# What does an antibody need to grip this helical, mixed-charge surface?

How does a binder hold a surface that is greasy and charged at once? The target is a DUF7344 domain-containing protein from Halobellus. The site lies mostly on helices, where F40, F41, V56, W60, P111 and L112 offer hydrophobic contact. Acidic D44, E45 and D122 sit among them, with basic K46, R108 and K119 close by. A binder must fill the greasy patches while meeting each charge with its opposite.

The binder is an antibody Fv, with a heavy-chain and a light-chain variable domain. Residues are numbered sequentially along each chain. The structures, and every effect on binding described here, are computed by a prediction model, not measured in a laboratory.

Target: MVYSRNGADSSAERREDSEQLADDQLYQALASRTRRRLLFFLLDEKESTVETVATVLAGWNADETGSMSTAADRDKILLELSHNHLPRLEEAGLLSYDRQGGDLRIERLDPLLAALVSKSVDSERMPES

Starting design: VH: QVQLTESGPGLVAPSQSLSITCTVSGFSLSGYGLHWVRQPPGKGLEWLVVIRTSGKKYYNSALKSRLSISKDNSKSQVFLKMNSLQTDDTAMYYCARSLTFPYWGQGTTLTVSS VL: DIELTQSPATLSVTPGDSVSLSCRASQSVYANLHWYQQKSHESPRLLIKYIIALDSGIPSRFSGSGSGTDFTLSINSVETEDFGMYFCQQDQSHPYTFGGGTKLEIK

Backbone model:
Amino acid sequence: MVYSRNGADSSAERREDSEQLADDQLYQALASRTRRRLLFFLLDEKESTVETVATVLAGWNADETGSMSTAADRDKILLELSHNHLPRLEEAGLLSYDRQGGDLRIERLDPLLAALVSKSVDSERMPES
Amino acid sequence: QVQLTESGPGLVAPSQSLSITCTVSGFSLSGYGLHWVRQPPGKGLEWLVVIRTSGKKYYNSALKSRLSISKDNSKSQVFLKMNSLQTDDTAMYYCARSLTFPYWGQGTTLTVSS
Amino acid sequence: DIELTQSPATLSVTPGDSVSLSCRASQSVYANLHWYQQKSHESPRLLIKYIIALDSGIPSRFSGSGSGTDFTLSINSVETEDFGMYFCQQDQSHPYTFGGGTKLEIK
Repeated sequence: MVYSRNGADSSAERREDSEQLADDQLYQALASRTRRRLLFFLLDEKESTVETVATVLAGWNADETGSMSTAADRDKILLELSHNHLPRLEEAGLLSYDRQGGDLRIERLDPLLAALVSKSVDSERMPES
Repeated sequence: QVQLTESGPGLVAPSQSLSITCTVSGFSLSGYGLHWVRQPPGKGLEWLVVIRTSGKKYYNSALKSRLSISKDNSKSQVFLKMNSLQTDDTAMYYCARSLTFPYWGQGTTLTVSS
Repeated sequence: DIELTQSPATLSVTPGDSVSLSCRASQSVYANLHWYQQKSHESPRLLIKYIIALDSGIPSRFSGSGSGTDFTLSINSVETEDFGMYFCQQDQSHPYTFGGGTKLEIK
């Protein structure tokens, strides 16, 4: 070991860097209202499809505004899921996404993460439209 | 405000069928699954069935042959049918909204008696 | 089916006591364990979801803990309004199941 001081600090640095990197990826994955809602839905359903999730999210948006969901609303969300949200969640290790079939499966979440996601969505639902 | 209200026949003879309706307001059935749970007098809770947002259905395996569930999103209603009723089907029947069960109806009592 | 076993069946306590209620699963339910309160002639009320998360409006004297197969609901300083039935429930796999319940009653 050329860096003996770094050797002793490298154990602590590895832990801090690993914890920091994991925290950064997790926080970035959770920074989207859409991604938090998606995760909460899958915590309950365990598995679903991109099309089902898009329909549910469109319906939740419509409920908040007192309007009706349209096919155009769902199609926009479907594209955002496929091209942005699902790849990001999969990269963070929070779900499995089969692009060919459109199948989604939630990964096993730490209880603190599951609790956080559920409380986050509860807070968003409490505001009356 | 989220509300669920069950309505059913109250008293039914053995071997007949139960039909009960859950009417919901304050949310859309396109966004949430709806569950049925029953509770015999003085006893615990027994989960019966869910209809998911996709229309997919999952049944308590012990009762699957006697249960059916359907919904009409435009009427905000979910329908439970149970065939071949026996006296031990006497219970309070609740509907409950998914994403855990934060909202329950007040329940409707079914008595199966000759 | 995943069986949930609650113990004890009955707890007789005086207001101000602190208590713990046990729920054991026949196989791992991961984070998918929730707690409900039911008072006489009322519908169940969600208390805690995903082992530890208090539902909106639930007093902080309630807490949950555990993992996998062994779970606890704790009430710090029981109040008179807390007497009733308590159920654990899992939604990890179908069929969803409830524990048999613990009755919390005044001594």

The starting design is the first parent. Each candidate alters the current parent and is compared with it.

## 1. Heavy-chain Y32R + light-chain I51F

What happens when an aromatic residue becomes a charged one, and a greasy residue becomes a bulkier one? In the parent, heavy-chain Y32 packs against the target's W60, and light-chain I51 packs against P111.

Result: the candidate is a far poorer predicted binder, so the parent stays. The model finds no reliable placement for either new side chain. Arginine gives up tyrosine's aromatic ring beside W60, a plausible cause, but the two changes cannot be separated.

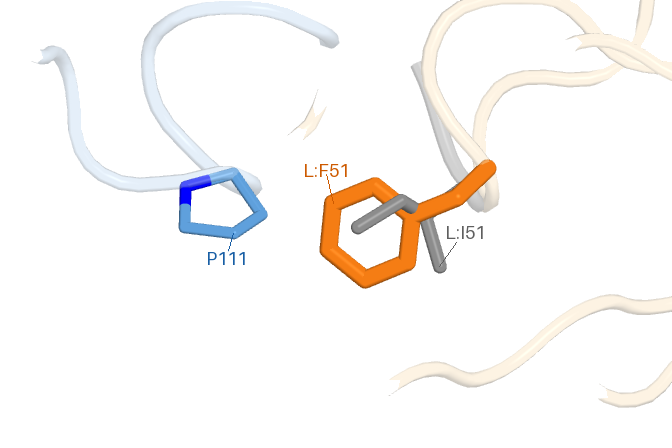
Light-chain I51F near the target's P111, with the old side chain gray, the new one orange and the target blue, laid onto the earlier design's pose. Only one of the repeated predictions is pictured each time, with dashes for its possible hydrogen bonds; the text counts only contacts that most of the models share.

## 2. Heavy-chain T53V + light-chain L54V

Can two modest swaps in the second CDR loops matter? Heavy-chain T53 packs on the target's V56. Light-chain L54 makes a hydrogen bond to K119 through its backbone.

Result: this candidate is about as good a predicted binder as the parent, which is kept. V53 now packs on F41 instead of V56, while V54 keeps the backbone bond to K119. The likely reason is that both changes are small and leave contact of a similar kind.

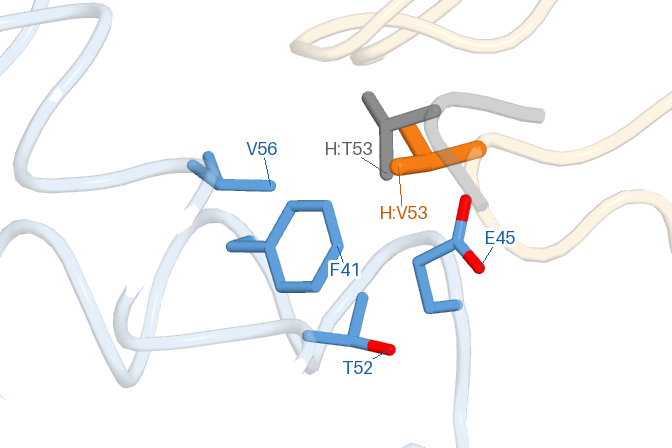
Heavy-chain T53V, shown with the target's F41, E45, T52 and V56.

## 3. Heavy-chain R52S + heavy-chain L99R + light-chain D55S

What if one positive charge is removed, another is added, and a negative one is erased? Heavy-chain R52 forms salt bridges with the target's D44 and E45. Heavy-chain L99 packs on F40, D44 and W60. Light-chain D55 sits uncomfortably near D122, a like charge.

Result: the modelled interaction gets much weaker, and the parent remains. None of the three new residues has a dependable modelled position. Serine cannot replace R52's charge, which may contribute, but three changes arrive together and none can be singled out.

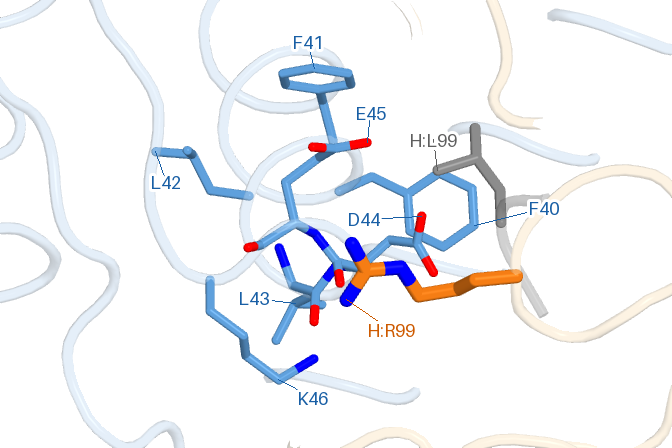
Heavy-chain L99R, laid onto the earlier design's pose, with the target's F40, F41, L42, L43, D44, E45 and K46.

## 4. Light-chain A31V + light-chain K49P + light-chain A53V

Does more greasy bulk pay if a charged residue is lost alongside it? Light-chain A31 packs on the target's P111, and A53 on A115 and K119. Between them, K49 packs on S118 and forms a salt bridge with D122.

Result: far poorer as a predicted binder, the candidate is set aside and the parent stands. The interface cannot be placed with confidence. Proline has no charge to offer D122, so losing that salt bridge is a plausible factor, though the valines are not cleared of blame.

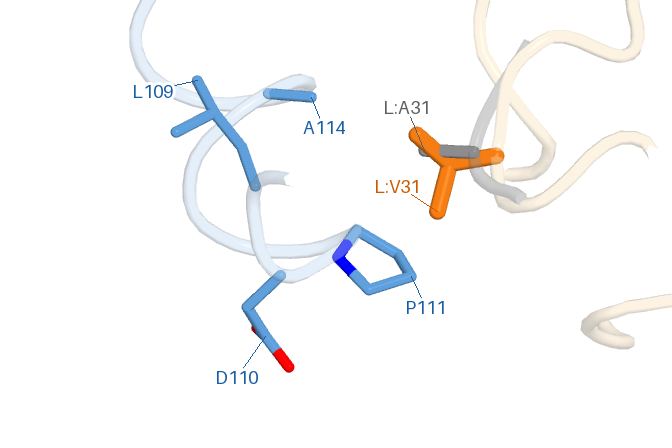
Light-chain A31V, laid onto the earlier design's pose, beside the target's L109, D110, P111 and A114.

## 5. Heavy-chain L99G + light-chain A53T

What is left when a leucine side chain is deleted from the third heavy-chain CDR? L99 packs on the target's F40, D44 and W60. Light-chain A53, changed to threonine here, packs on A115 and K119.

Result: the predicted binding is far poorer, and the parent is unchanged. Neither new residue settles into a trustworthy pose. Glycine has no side chain to cover F40 and W60, which probably hurts, although A53T may also play a part.

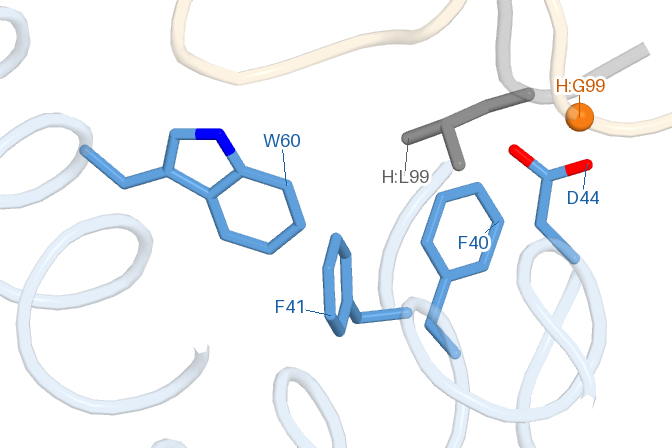
Heavy-chain L99G, with the target's F40, F41, D44 and W60.

## 6. Heavy-chain S30T + heavy-chain L99S

Could a small polar residue do the work of L99? Serine replaces the leucine that packs on the target's F40, D44 and W60. Nearby, heavy-chain S30, which only grazes V56 and G59, becomes threonine.

Result: the modelled interaction is much weaker, and the parent carries on. Again the model commits to no clear arrangement. Serine is smaller and more polar than leucine, a poor match for F40 and W60; that is the likelier problem, but S30T is not tested alone.

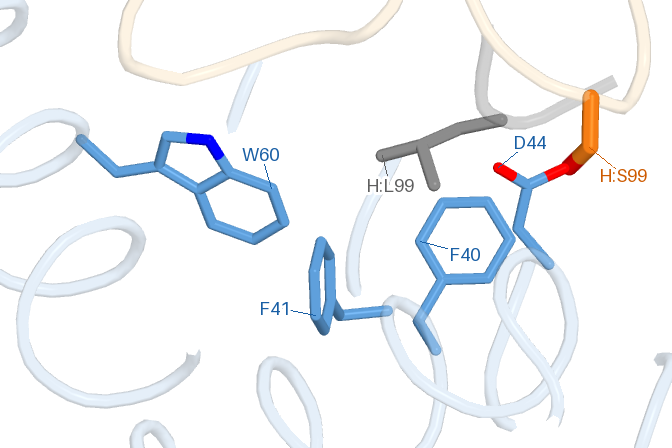
Heavy-chain L99S, laid onto the earlier design's pose, with the target's F40, F41, D44 and W60.

## 7. Heavy-chain Y32H + light-chain N32K

Will a different ring serve at heavy-chain position 32, and a positive charge at light-chain position 32? Heavy-chain Y32 packs on the target's W60. Light-chain N32 makes only slight contact with L43 and K46.

Result: this is a far poorer predicted binder, so the parent is retained. The model gives no firm position for H32 or K32. The new lysine may suffer from like charge near K46, but the histidine change could equally be responsible.

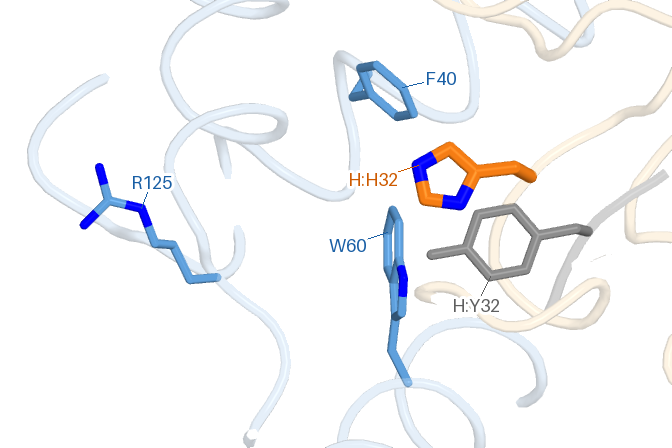
Heavy-chain Y32H, with the target's F40, W60 and R125.

## 8. Heavy-chain S54D + light-chain A31V

What do a new negative charge and a larger greasy side chain do together? Heavy-chain S54 only brushes the target's T52. Light-chain A31 packs on P111.

Result: the candidate is a better predicted binder and becomes the new parent. V31 packs on both P111 and A114. D54 lies near E45, a like charge. Elsewhere, heavy-chain R52 loses its salt bridge with D44 but bonds to the backbone of E47, and light-chain N32 bonds to the backbone of L43. The wider greasy contact of V31 may help, but the contacts do not settle which change matters.

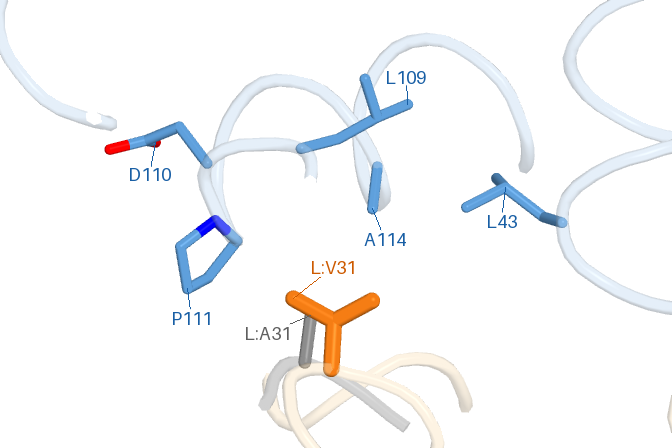
Light-chain A31V, with the target's L43, L109, D110, P111 and A114.

## 9. Light-chain D91K + light-chain Q92E

Can the third light-chain CDR be matched to the charges it faces? In the parent, D91 sits near the target's D44, like against like, while its backbone bonds to K46. Q92 has only faint contact with K46.

Result: the modelled interaction gets stronger, and this candidate is the new parent. K91 forms a salt bridge with D44 and keeps the backbone bond to K46. E92 forms a salt bridge with R108. Charge matching is the likely reason: a repulsion becomes an attraction and a second ion pair appears, though the share due to each change is unknown.

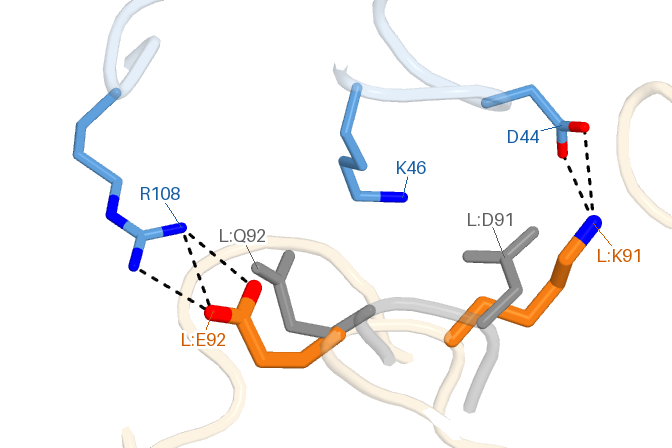
Light-chain D91K and Q92E, with the target's D44, K46 and R108.

## 10. Light-chain A53Y + light-chain L54Q

Is there more to gain by reaching further from the second light-chain CDR? A53 packs on the target's A115 and K119, and L54 bonds to K119 through its backbone.

Result: as a predicted binder it is roughly level with the parent, which is kept. Y53 packs on A115, S118, K119 and D122 and hydrogen-bonds to D122. Q54, however, has no lasting contact, and light-chain K49 loses its contacts with S118. The gains and losses plausibly offset each other.

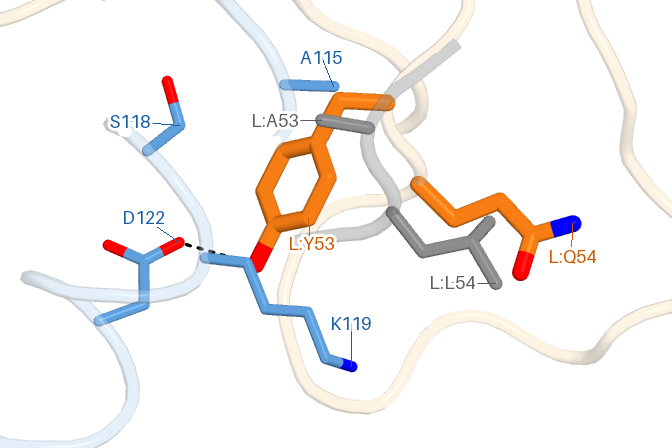
Light-chain A53Y and L54Q, with the target's A115, S118, K119 and D122.

## 11. Heavy-chain L99S + light-chain V31G

Does the improved charge pairing leave room to trim greasy side chains? In this parent, heavy-chain L99 packs on the target's F40, F41, D44 and W60. Light-chain V31 packs on D110, P111 and A114.

Result: the candidate is a far poorer predicted binder, and the parent holds its place. S99 still packs on F40 and D44 but loses F41 and W60, while G31 hardly meets P111. Both changes shrink the hydrophobic contact, the probable reason for the loss, without showing which costs more.

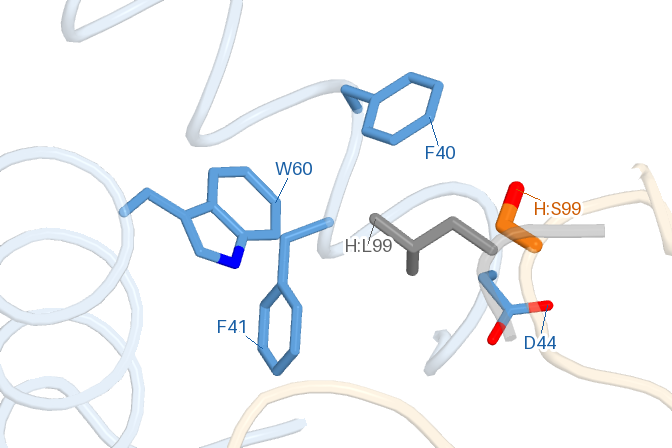
Heavy-chain L99S, with the target's F40, F41, D44 and W60.

## 12. Heavy-chain G31L + heavy-chain T53S + light-chain V31S

What if greasy bulk is added in one place and trimmed in two others? Heavy-chain G31 bonds to the target's W60 through its backbone. Heavy-chain T53 packs on F41 and V56 and hydrogen-bonds to E45. Light-chain V31 packs on D110, P111 and A114.

Result: a better predicted binder, this candidate becomes the parent. L31 packs on V56 and G59, S53 keeps only light contact with T52 and V56, and S31 still packs on P111. Heavy-chain Y32 also gains a hydrogen bond to W60. Leucine's new greasy contact may outweigh what the smaller residues give up, but the three changes are not separated.

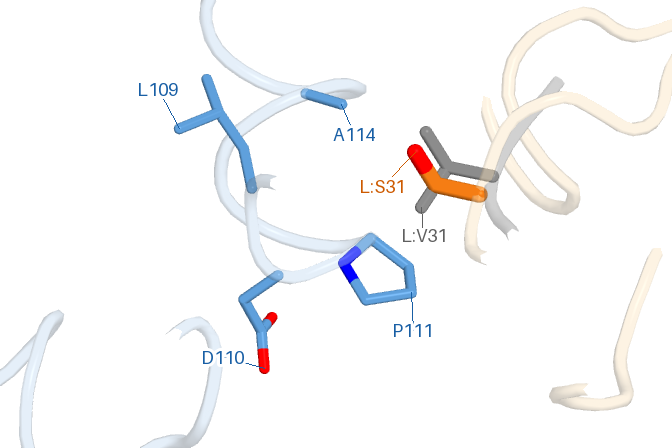
Light-chain V31S, with the target's L109, D110, P111 and A114.

## 13. Heavy-chain Y58S + heavy-chain T100S + light-chain I52S

How much do these three supporting residues contribute? Heavy-chain Y58 hydrogen-bonds to the target's E47, and T100 bonds to D44 through its backbone. Light-chain I52 packs on L112 and A115.

Result: the predicted binding is about the same, so the parent stays. S58 has no stable contact, and S52 only skims A115. S100 keeps its bond to D44, as a backbone contact plausibly can when the side chain changes. The contacts do not explain why the other losses cost so little.

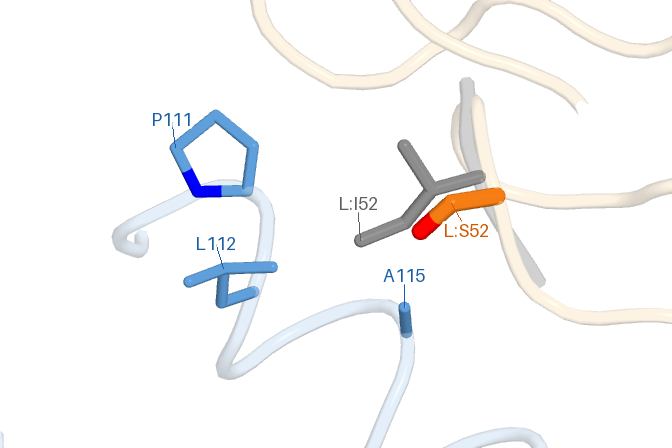
Light-chain I52S, with the target's P111, L112 and A115.

## 14. Heavy-chain L99R + light-chain Y30Q + light-chain K91N

Can arginine take over at heavy-chain position 99 while two light-chain contacts change? L99 packs on the target's F40, F41, D44 and W60, and its backbone bonds to D44. Light-chain Y30 packs on R108. Light-chain K91 pairs with D44 and bonds to K46 through its backbone.

Result: the modelled interaction is far weaker, and the parent is kept. The binder shifts on the target. R99 packs on D44 and K46, the latter a like charge, and loses the greasy contacts. Q30 still meets R108, but N91 has no settled contact. Losing both L99's hydrophobic cover and K91's charge pairing is a plausible cause, with neither isolated.

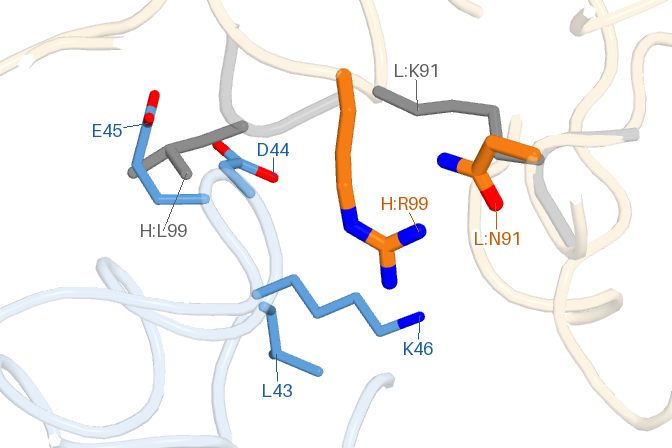
Heavy-chain L99R and light-chain K91N, with the old binder laid onto the new pose and the target's L43, D44, E45 and K46.

## The final design

The best design is the candidate with heavy-chain G31L + T53S and light-chain V31S, built on the earlier gains. It is a far better predicted binder than the starting design.

Final design: VH: QVQLTESGPGLVAPSQSLSITCTVSGFSLSLYGLHWVRQPPGKGLEWLVVIRSDGKKYYNSALKSRLSISKDNSKSQVFLKMNSLQTDDTAMYYCARSLTFPYWGQGTTLTVSS VL: DIELTQSPATLSVTPGDSVSLSCRASQSVYSNLHWYQQKSHESPRLLIKYIIALDSGIPSRFSGSGSGTDFTLSINSVETEDFGMYFCQQKESHPYTFGGGTKLEIK

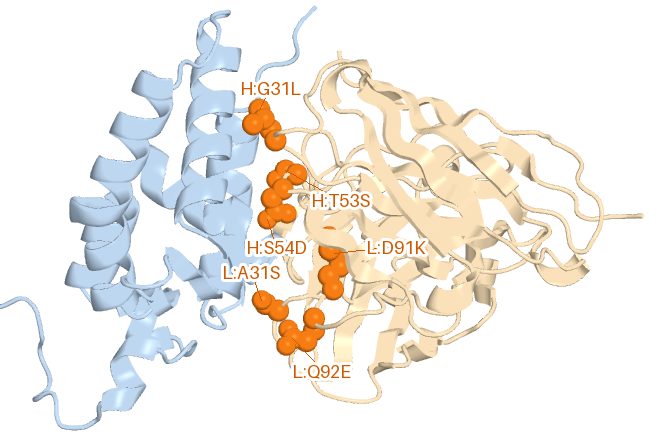
The whole final complex, with the target pale blue, the binder pale orange and the side chains that differ from the start as orange spheres.

## What does this target want from a binder?

The predictions favor a greasy side chain at heavy-chain position 99, against the target's F40, F41 and W60. Glycine, serine and arginine there all appear in far poorer candidates, though always beside other changes. They also favor keeping tyrosine at heavy-chain position 32, next to W60, with the same caution. Leucine at heavy-chain position 31 suits the patch around V56 and G59 in the final model.

Charge should answer charge. The clearest case is the light chain, where K91 faces D44 and E92 faces R108. Heavy-chain R52 with E45, and light-chain K49 with D122, follow the same logic; replacing either coincides with a much weaker prediction, but never alone.

Some positions look more forgiving. Light-chain position 31 accepts valine or serine in improved candidates, and light-chain positions 52 and 54 and heavy-chain position 58 tolerate changes in certain combinations. Light-chain position 53 accepts tyrosine in one combination, while valine and threonine there occur only in failing ones.

What the predictions advise against is stripping greasy cover from F40 and W60, or placing like charges face to face without a compensating gain.